Binding a surface of S-adenosylmethionine decarboxylase proenzyme

The binder covers a stretch of beta strand, the face of a neighboring helix and nearby loops on its target, an archaeal S-adenosylmethionine decarboxylase proenzyme. It is a 77-residue minibinder that meets this surface with two helices and a loop. All structures here are computed models, and the binding outcomes are predictions drawn from them, not measurements.

Target sequence: MKVGVGIHIIADFYGVDSKLISTTERMYPIIEGAVKYGRLTKISSDYYQFRPQGASGVVLLAESHLSFHTWPEYGLVTLDIYTCGDPKTADDAFEYLTRELKPTSVTTRKIVRGDLVGEEGLNEMQVEIH

Starting binder sequence: NNNMTEEEKAELRRILRFEIAYNKEDIETLEDLIARVESGEKAGHPEGYLTLAHLRDLKAQKQAALARAQAELAAVQ

The predicted pose of the binder on its target:
Amino acid sequence: MKVGVGIHIIADFYGVDSKLISTTERMYPIIEGAVKYGRLTKISSDYYQFRPQGASGVVLLAESHLSFHTWPEYGLVTLDIYTCGDPKTADDAFEYLTRELKPTSVTTRKIVRGDLVGEEGLNEMQVEIH
Amino acid sequence: NNNMTEEEKAELRRILRFEIAYNKEDIETLEDLIARVESGEKAGHPEGYLTLAHLRDLKAQKQAALARAQAELAAVQ
């Protein structure tokens, strides 16, 4: 039964290598790789390099978007994936991100967007990664 | 710019060259999508789709972003 118009994964990746997340150039292959691995259809992107360090970006997808912001000083990436297509695409993209970012821990929340019938479909979880 | 060190200029050039590179990749992606839609391939999810007008407008926006980055790189000297 359809319960909403999309699935939104909101994630915080802790303990990520600060050098990896300091520049758009290093983040780009990771973000684009997640889109490809998740079989999401990319339309365009926009990346911004903060000075002296830090990166943000958004990838516009046919199915919605992926966005992120890095905090090298905290070893932190904040990220969200929204899709109105197959939820597995967002799950796969998230799996790829976790593997490539190699965080020591991740907190996530999965939210049904545009709830059309008022059903409880939200999951909130925290995953420790070593 | 007149107030930047050579190290700062080098870092700015790296940032701008990367910006140029990813905008070029985005233009290529949009060109591929446009070609597929022109050939009759449906893009997007079942309840929506992309129009040629939208894709061409996005491509024009990326072309403008590319041109701005190229001009900014040239200005770093």

Each candidate carries edits to the binder and is compared with the reference, the best design so far. The starting binder is the first reference.

What is the expected affinity change with histidine in place of Glu25 and valine in place of both Leu33 and Leu55?

Result: None to speak of, so the reference stays. Binder position 25 grazes target Tyr28 with either side chain. The shorter valines draw back from target Ile43, which Leu33 packs against and Leu55 only brushes, suggesting that these contacts contribute little.

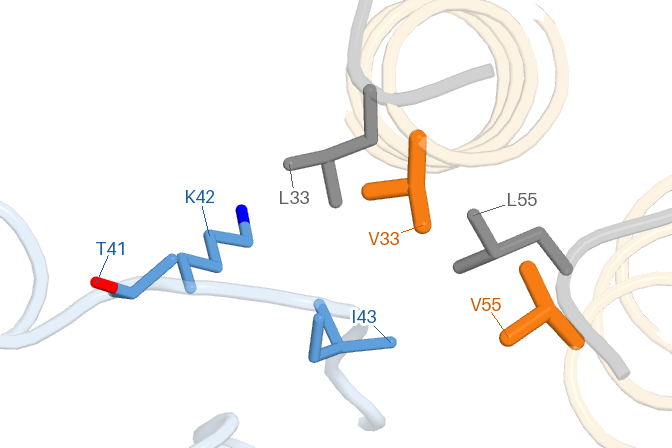
Valine in place of Leu33 and Leu55 near target Thr41, Lys42 and Ile43, with old side chains gray, new ones orange and target residues blue. Only one of the repeated predictions is pictured each time, with dashes for its possible hydrogen bonds; the description keeps to bonds found in a majority of the models.

Is the predicted effect on affinity positive, negative or null with glutamine in place of Phe18, serine in place of Asp26 and tyrosine in place of Leu33?

Result: Strongly negative. In the reference, Phe18 lies against target Thr24, Glu25 and Tyr28, while Asp26 forms a salt bridge with target Lys42 and hydrogen bonds with target Ser45. The candidate cannot be placed reliably on the target. Losing these first-helix anchors is a plausible cause, but no edit can be singled out.

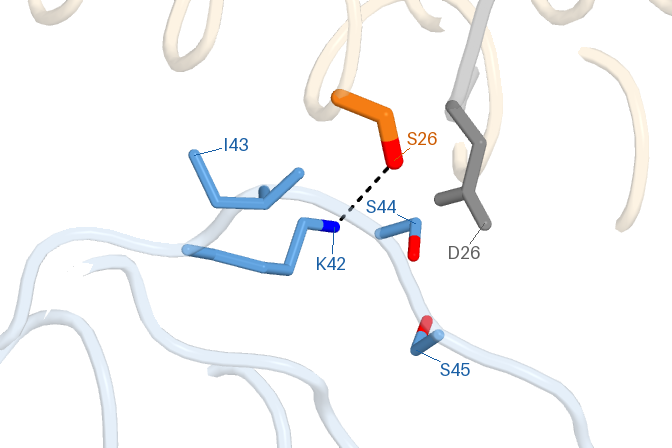
Serine in place of Asp26, beside target Lys42, Ser44 and Ser45.

How is modeled binding affected by phenylalanine in place of His54?

Result: Positively, and this candidate becomes the reference. His54, on the second helix, has no lasting contact, whereas phenylalanine packs against target Ile43, a natural partner for a nonpolar ring. A hydrogen bond also appears between binder Glu25 and target Tyr28, so the gain may not come from packing alone.

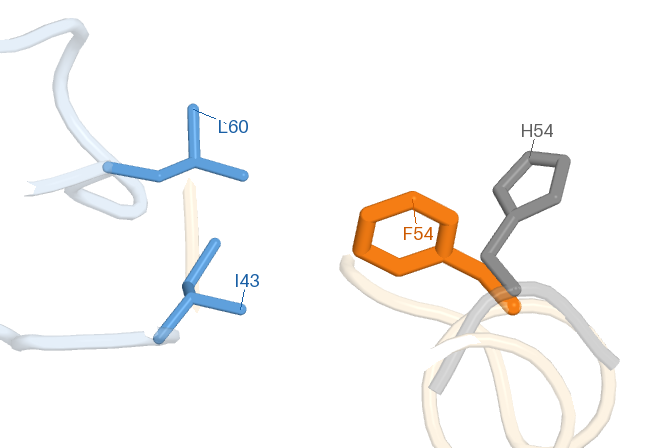
Phenylalanine in place of His54, with target Ile43 and Leu60.

What affinity change is expected from phenylalanine in place of Ala21?

Result: An increase, and the edit is carried forward. The ring reaches from the first helix to target Tyr28, where alanine makes no steady contact. Binder Leu50 also meets target Ala62. The added packing seems to outweigh the loss of binder Glu25's hydrogen bond and of Leu33's contact with target Ile43.

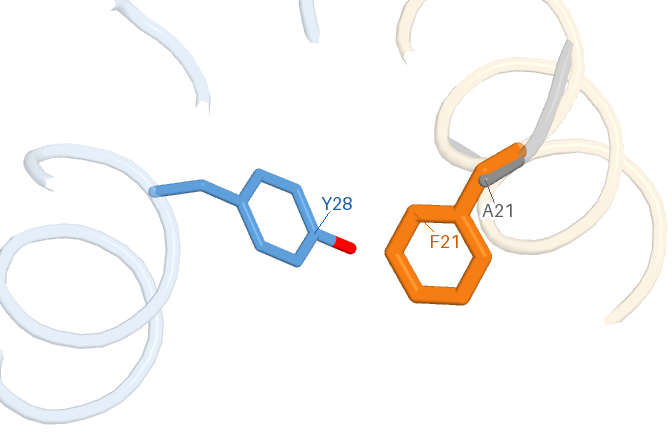
Phenylalanine in place of Ala21, with target Tyr28.

Is histidine in place of Phe18 positive, negative or null for computed affinity?

Result: Negative. Histidine still sits against target Thr24, Glu25 and Tyr28, and even adds a hydrogen bond to Thr24. That bond probably fails to compensate for covering the patch with a smaller, more polar ring.

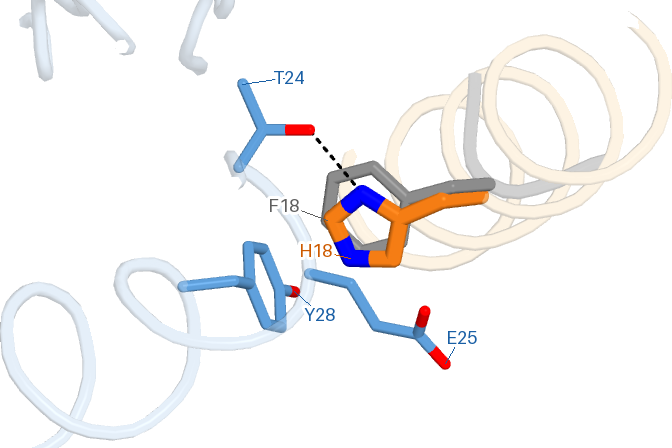
Histidine in place of Phe18, with target Thr24, Glu25 and Tyr28.

How does predicted binding respond to lysine in place of Arg14, aspartate in place of Tyr22 and threonine in place of Leu50?

Result: Very negatively. In the reference, Arg14 forms a salt bridge with target Glu25, Tyr22 nestles among target Tyr28, Asp46 and Tyr47, and Leu50 touches target Ile43 and Ala62. The candidate has no dependable bound arrangement. Trading a ring for a negative charge near target Asp46 could be costly, though the other edits may share the blame.

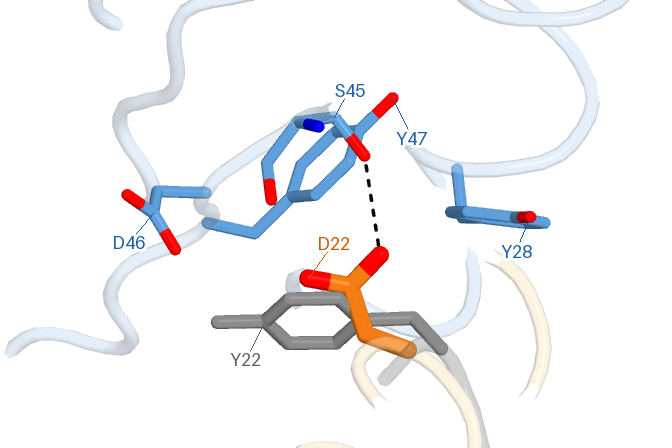
Aspartate in place of Tyr22, with target Tyr28, Asp46 and Tyr47.

What is the expected affinity change with asparagine in place of Thr29, isoleucine in place of Ala43 and proline in place of Gly44?

Result: An increase, and all three edits enter the reference. Where Thr29 rests against target Lys42, the asparagine amide hydrogen bonds to the backbone of target Lys42 and Ile43. In the binder's loop, the new isoleucine only skims target Thr41 and Ala62, Pro44 meets target Glu63, and His45 gains a hydrogen bond to the backbone of target Ala62. This comparison alone cannot divide the credit.

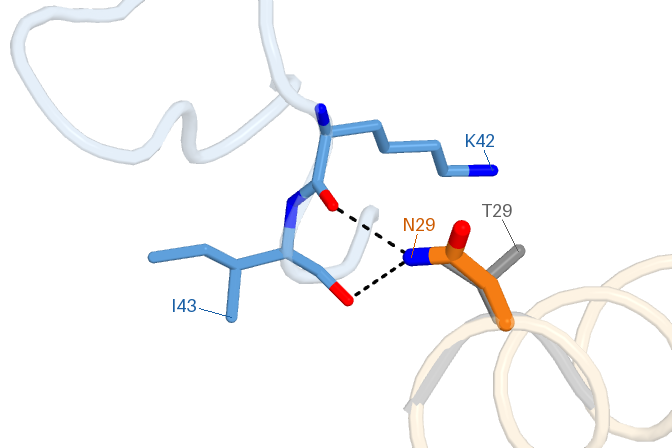
Asparagine in place of Thr29, with target Lys42 and Ile43.

Is the modeled effect on affinity positive, negative or null with valine in place of Phe21, glutamate in place of Pro44 and leucine in place of His45?

Result: Negative. Valine loses hold of target Tyr28, glutamate brings a like charge near target Glu63, and leucine replaces the hydrogen bond to target Ala62 with packing. The lost ring is a likely contributor, given its earlier benefit, but it is not isolated here.

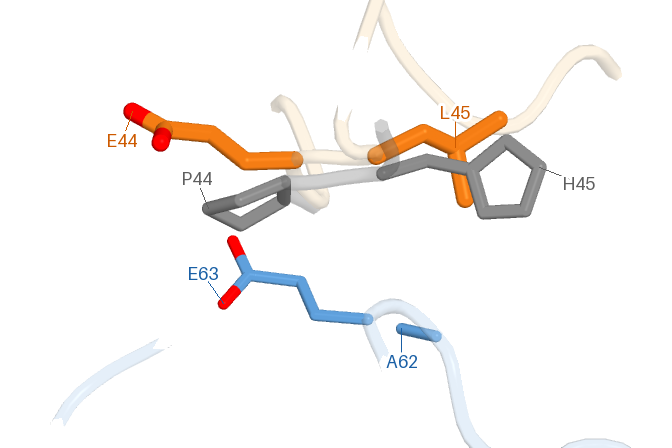
Leucine in place of His45 and glutamate in place of Pro44, with target Ala62 and Glu63.

How is computed binding affected by glycine in place of Pro44?

Result: It isn't, really, and the reference keeps proline. This position stops packing against target Glu63, and binder His45 loses its hydrogen bond. Since undoing the proline costs so little, the earlier three-edit gain probably owes more to binder Asn29, binder Ile43 or both.

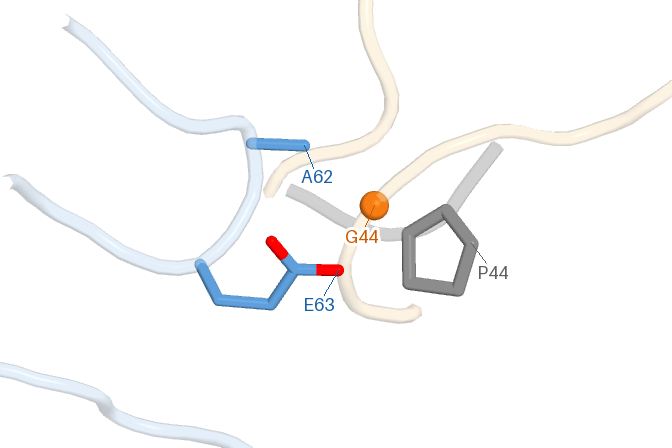
Glycine in place of Pro44, with target Ala62 and Glu63.

What affinity change is predicted for serine in place of His45?

Result: Little or none, and histidine stays. Serine gives up the backbone hydrogen bond to target Ala62, while binder Leu33 and Pro46 pick up contacts with target Ile43 and Cys84, respectively. The bond appears dispensable or easily offset.

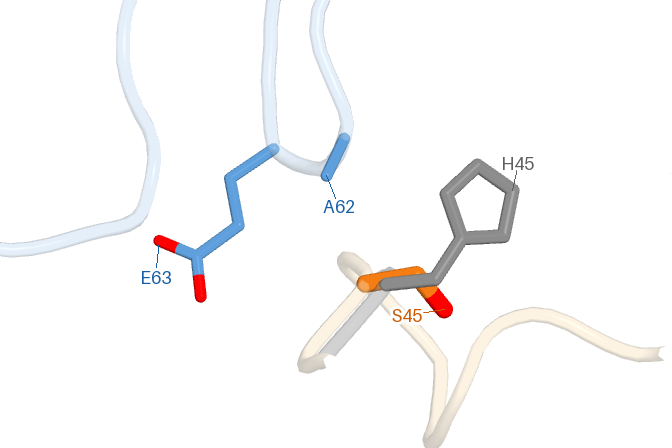
Serine in place of His45, with target Ala62 and Glu63.

Is the expected effect of leucine in place of Tyr22 on affinity positive, negative or null?

Result: Negative. Leucine keeps contact with target Tyr28 and Tyr47 but cannot make tyrosine's hydrogen bonds to target Asp46 and the Tyr47 backbone. Binder Ile15 also leaves target Gln49. Nonpolar bulk alone seems insufficient at this site.

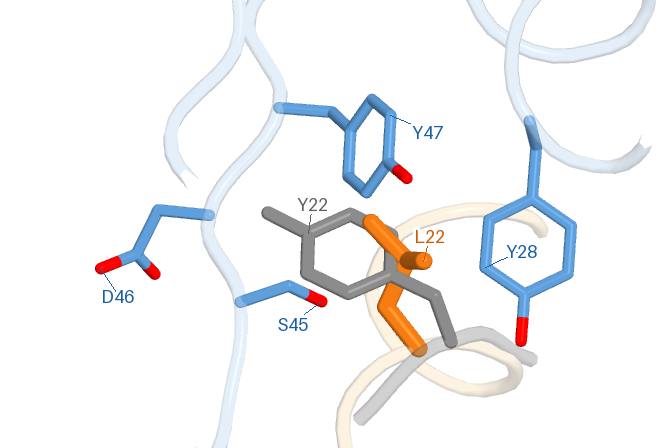
Leucine in place of Tyr22, with target Tyr28, Asp46 and Tyr47.

How is predicted binding affected by arginine in place of Phe54?

Result: Hardly at all, and phenylalanine stays. Arginine finds no stable partner, while binder Leu33 regains contact with target Ile43 and may compensate. The contacts do not fully explain why phenylalanine beats histidine yet ties with arginine.

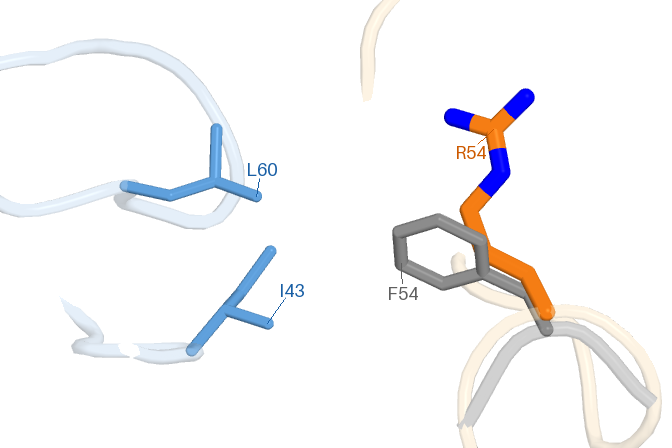
Arginine in place of Phe54, with target Ile43 and Leu60.

What is the computed affinity change with tryptophan in place of Asn29?

Result: A decrease. Tryptophan packs against target Lys42 and Ile43 but keeps only the backbone hydrogen bond to Lys42. A compact amide that bonds to both residues apparently suits this spot better than extra bulk.

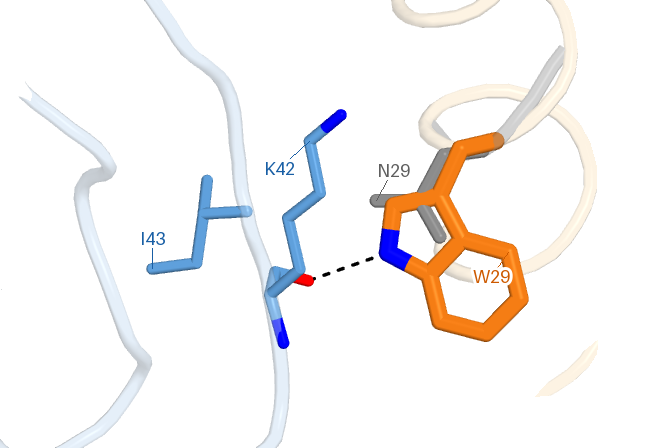
Tryptophan in place of Asn29, with target Lys42 and Ile43.

Is lysine in place of Phe18 positive, negative or null for predicted affinity?

Result: Negative, by a wide margin. Lysine abandons the target helix and hydrogen bonds to target Gln49. Binder Tyr22 trades its bond with target Asp46 for one with Thr24, and binder Ile15 loses its packing. A flexible, charged side chain here seems to unsettle its neighbors too.

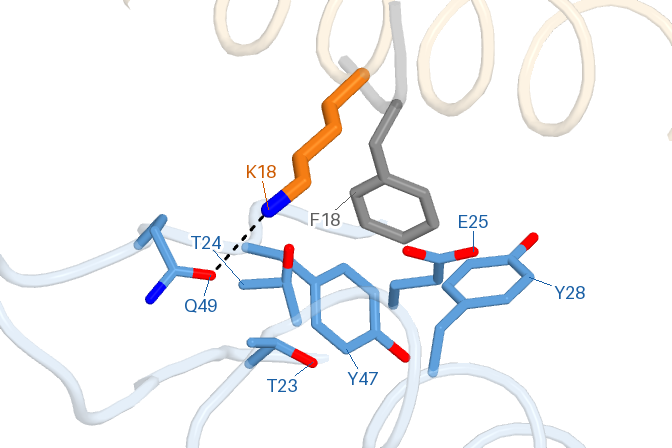
Lysine in place of Phe18, with target Thr24, Glu25, Tyr28 and Gln49.

How does modeled binding respond to methionine in place of Ile15, valine in place of Phe18 and tryptophan in place of Phe21?

Result: Very negatively. Methionine keeps the contact with target Gln49, and tryptophan covers target Tyr28 and Pro29. Valine, however, reaches only target Thr24 and Glu25, and binder Asn29 loses its bond to target Ile43. Losing Phe18 is the likeliest cause, judging from the single edits there, though the other changes may contribute.

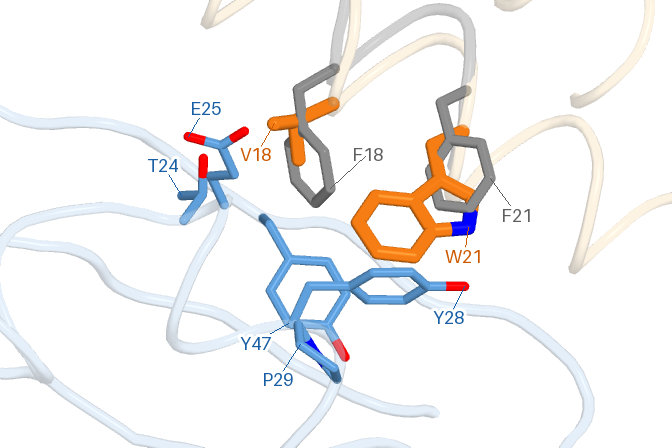
Valine in place of Phe18 and tryptophan in place of Phe21, with target Thr24, Glu25, Tyr28 and Pro29.

What affinity change is expected from alanine in place of Pro46?

Result: None of note, and the reference is unchanged. Proline rests against target Glu63, whereas alanine just grazes target Ala62, again suggesting that this loop's contacts matter little individually.

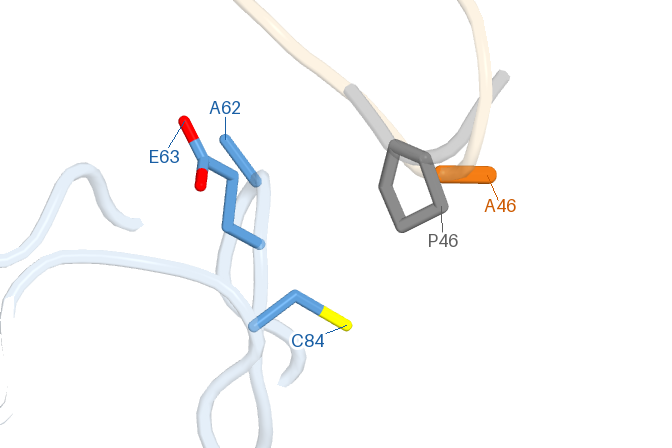
Alanine in place of Pro46, with target Ala62, Glu63 and Cys84.

The best design overall is the last reference, which carries Phe21, Asn29, Ile43, Pro44 and Phe54 and is predicted to bind far better than the starting binder, with a confidently modeled interface.

Final binder sequence: NNNMTEEEKAELRRILRFEIFYNKEDIENLEDLIARVESGEKIPHPEGYLTLAFLRDLKAQKQAALARAQAELAAVQ

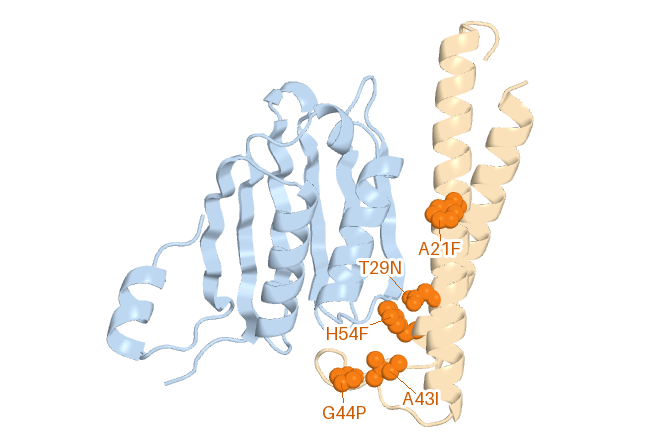
The whole final complex, with the target pale blue, the binder pale orange and side chains that differ from the start as orange spheres.

The predictions favor an interface carried by the binder's first helix. They call for phenylalanine at 18 against target Thr24, Glu25 and Tyr28, another at 21 against Tyr28, and tyrosine at 22 to combine packing with hydrogen bonds to target Asp46 and Tyr47. Asparagine at 29 suits the backbone of target Lys42 and Ile43. Aspartate at 26, paired with target Lys42 and Ser45, looks worth keeping, although it is never edited alone.

Elsewhere the predictions allow more freedom: binder position 54 accepts phenylalanine or arginine, and loop positions 44 to 46 each tolerate a small residue. They disfavor polar, charged or small side chains at 18, loss of the ring at 21 or of the hydrogen-bonding ring at 22, and bulk that costs a backbone hydrogen bond at 29.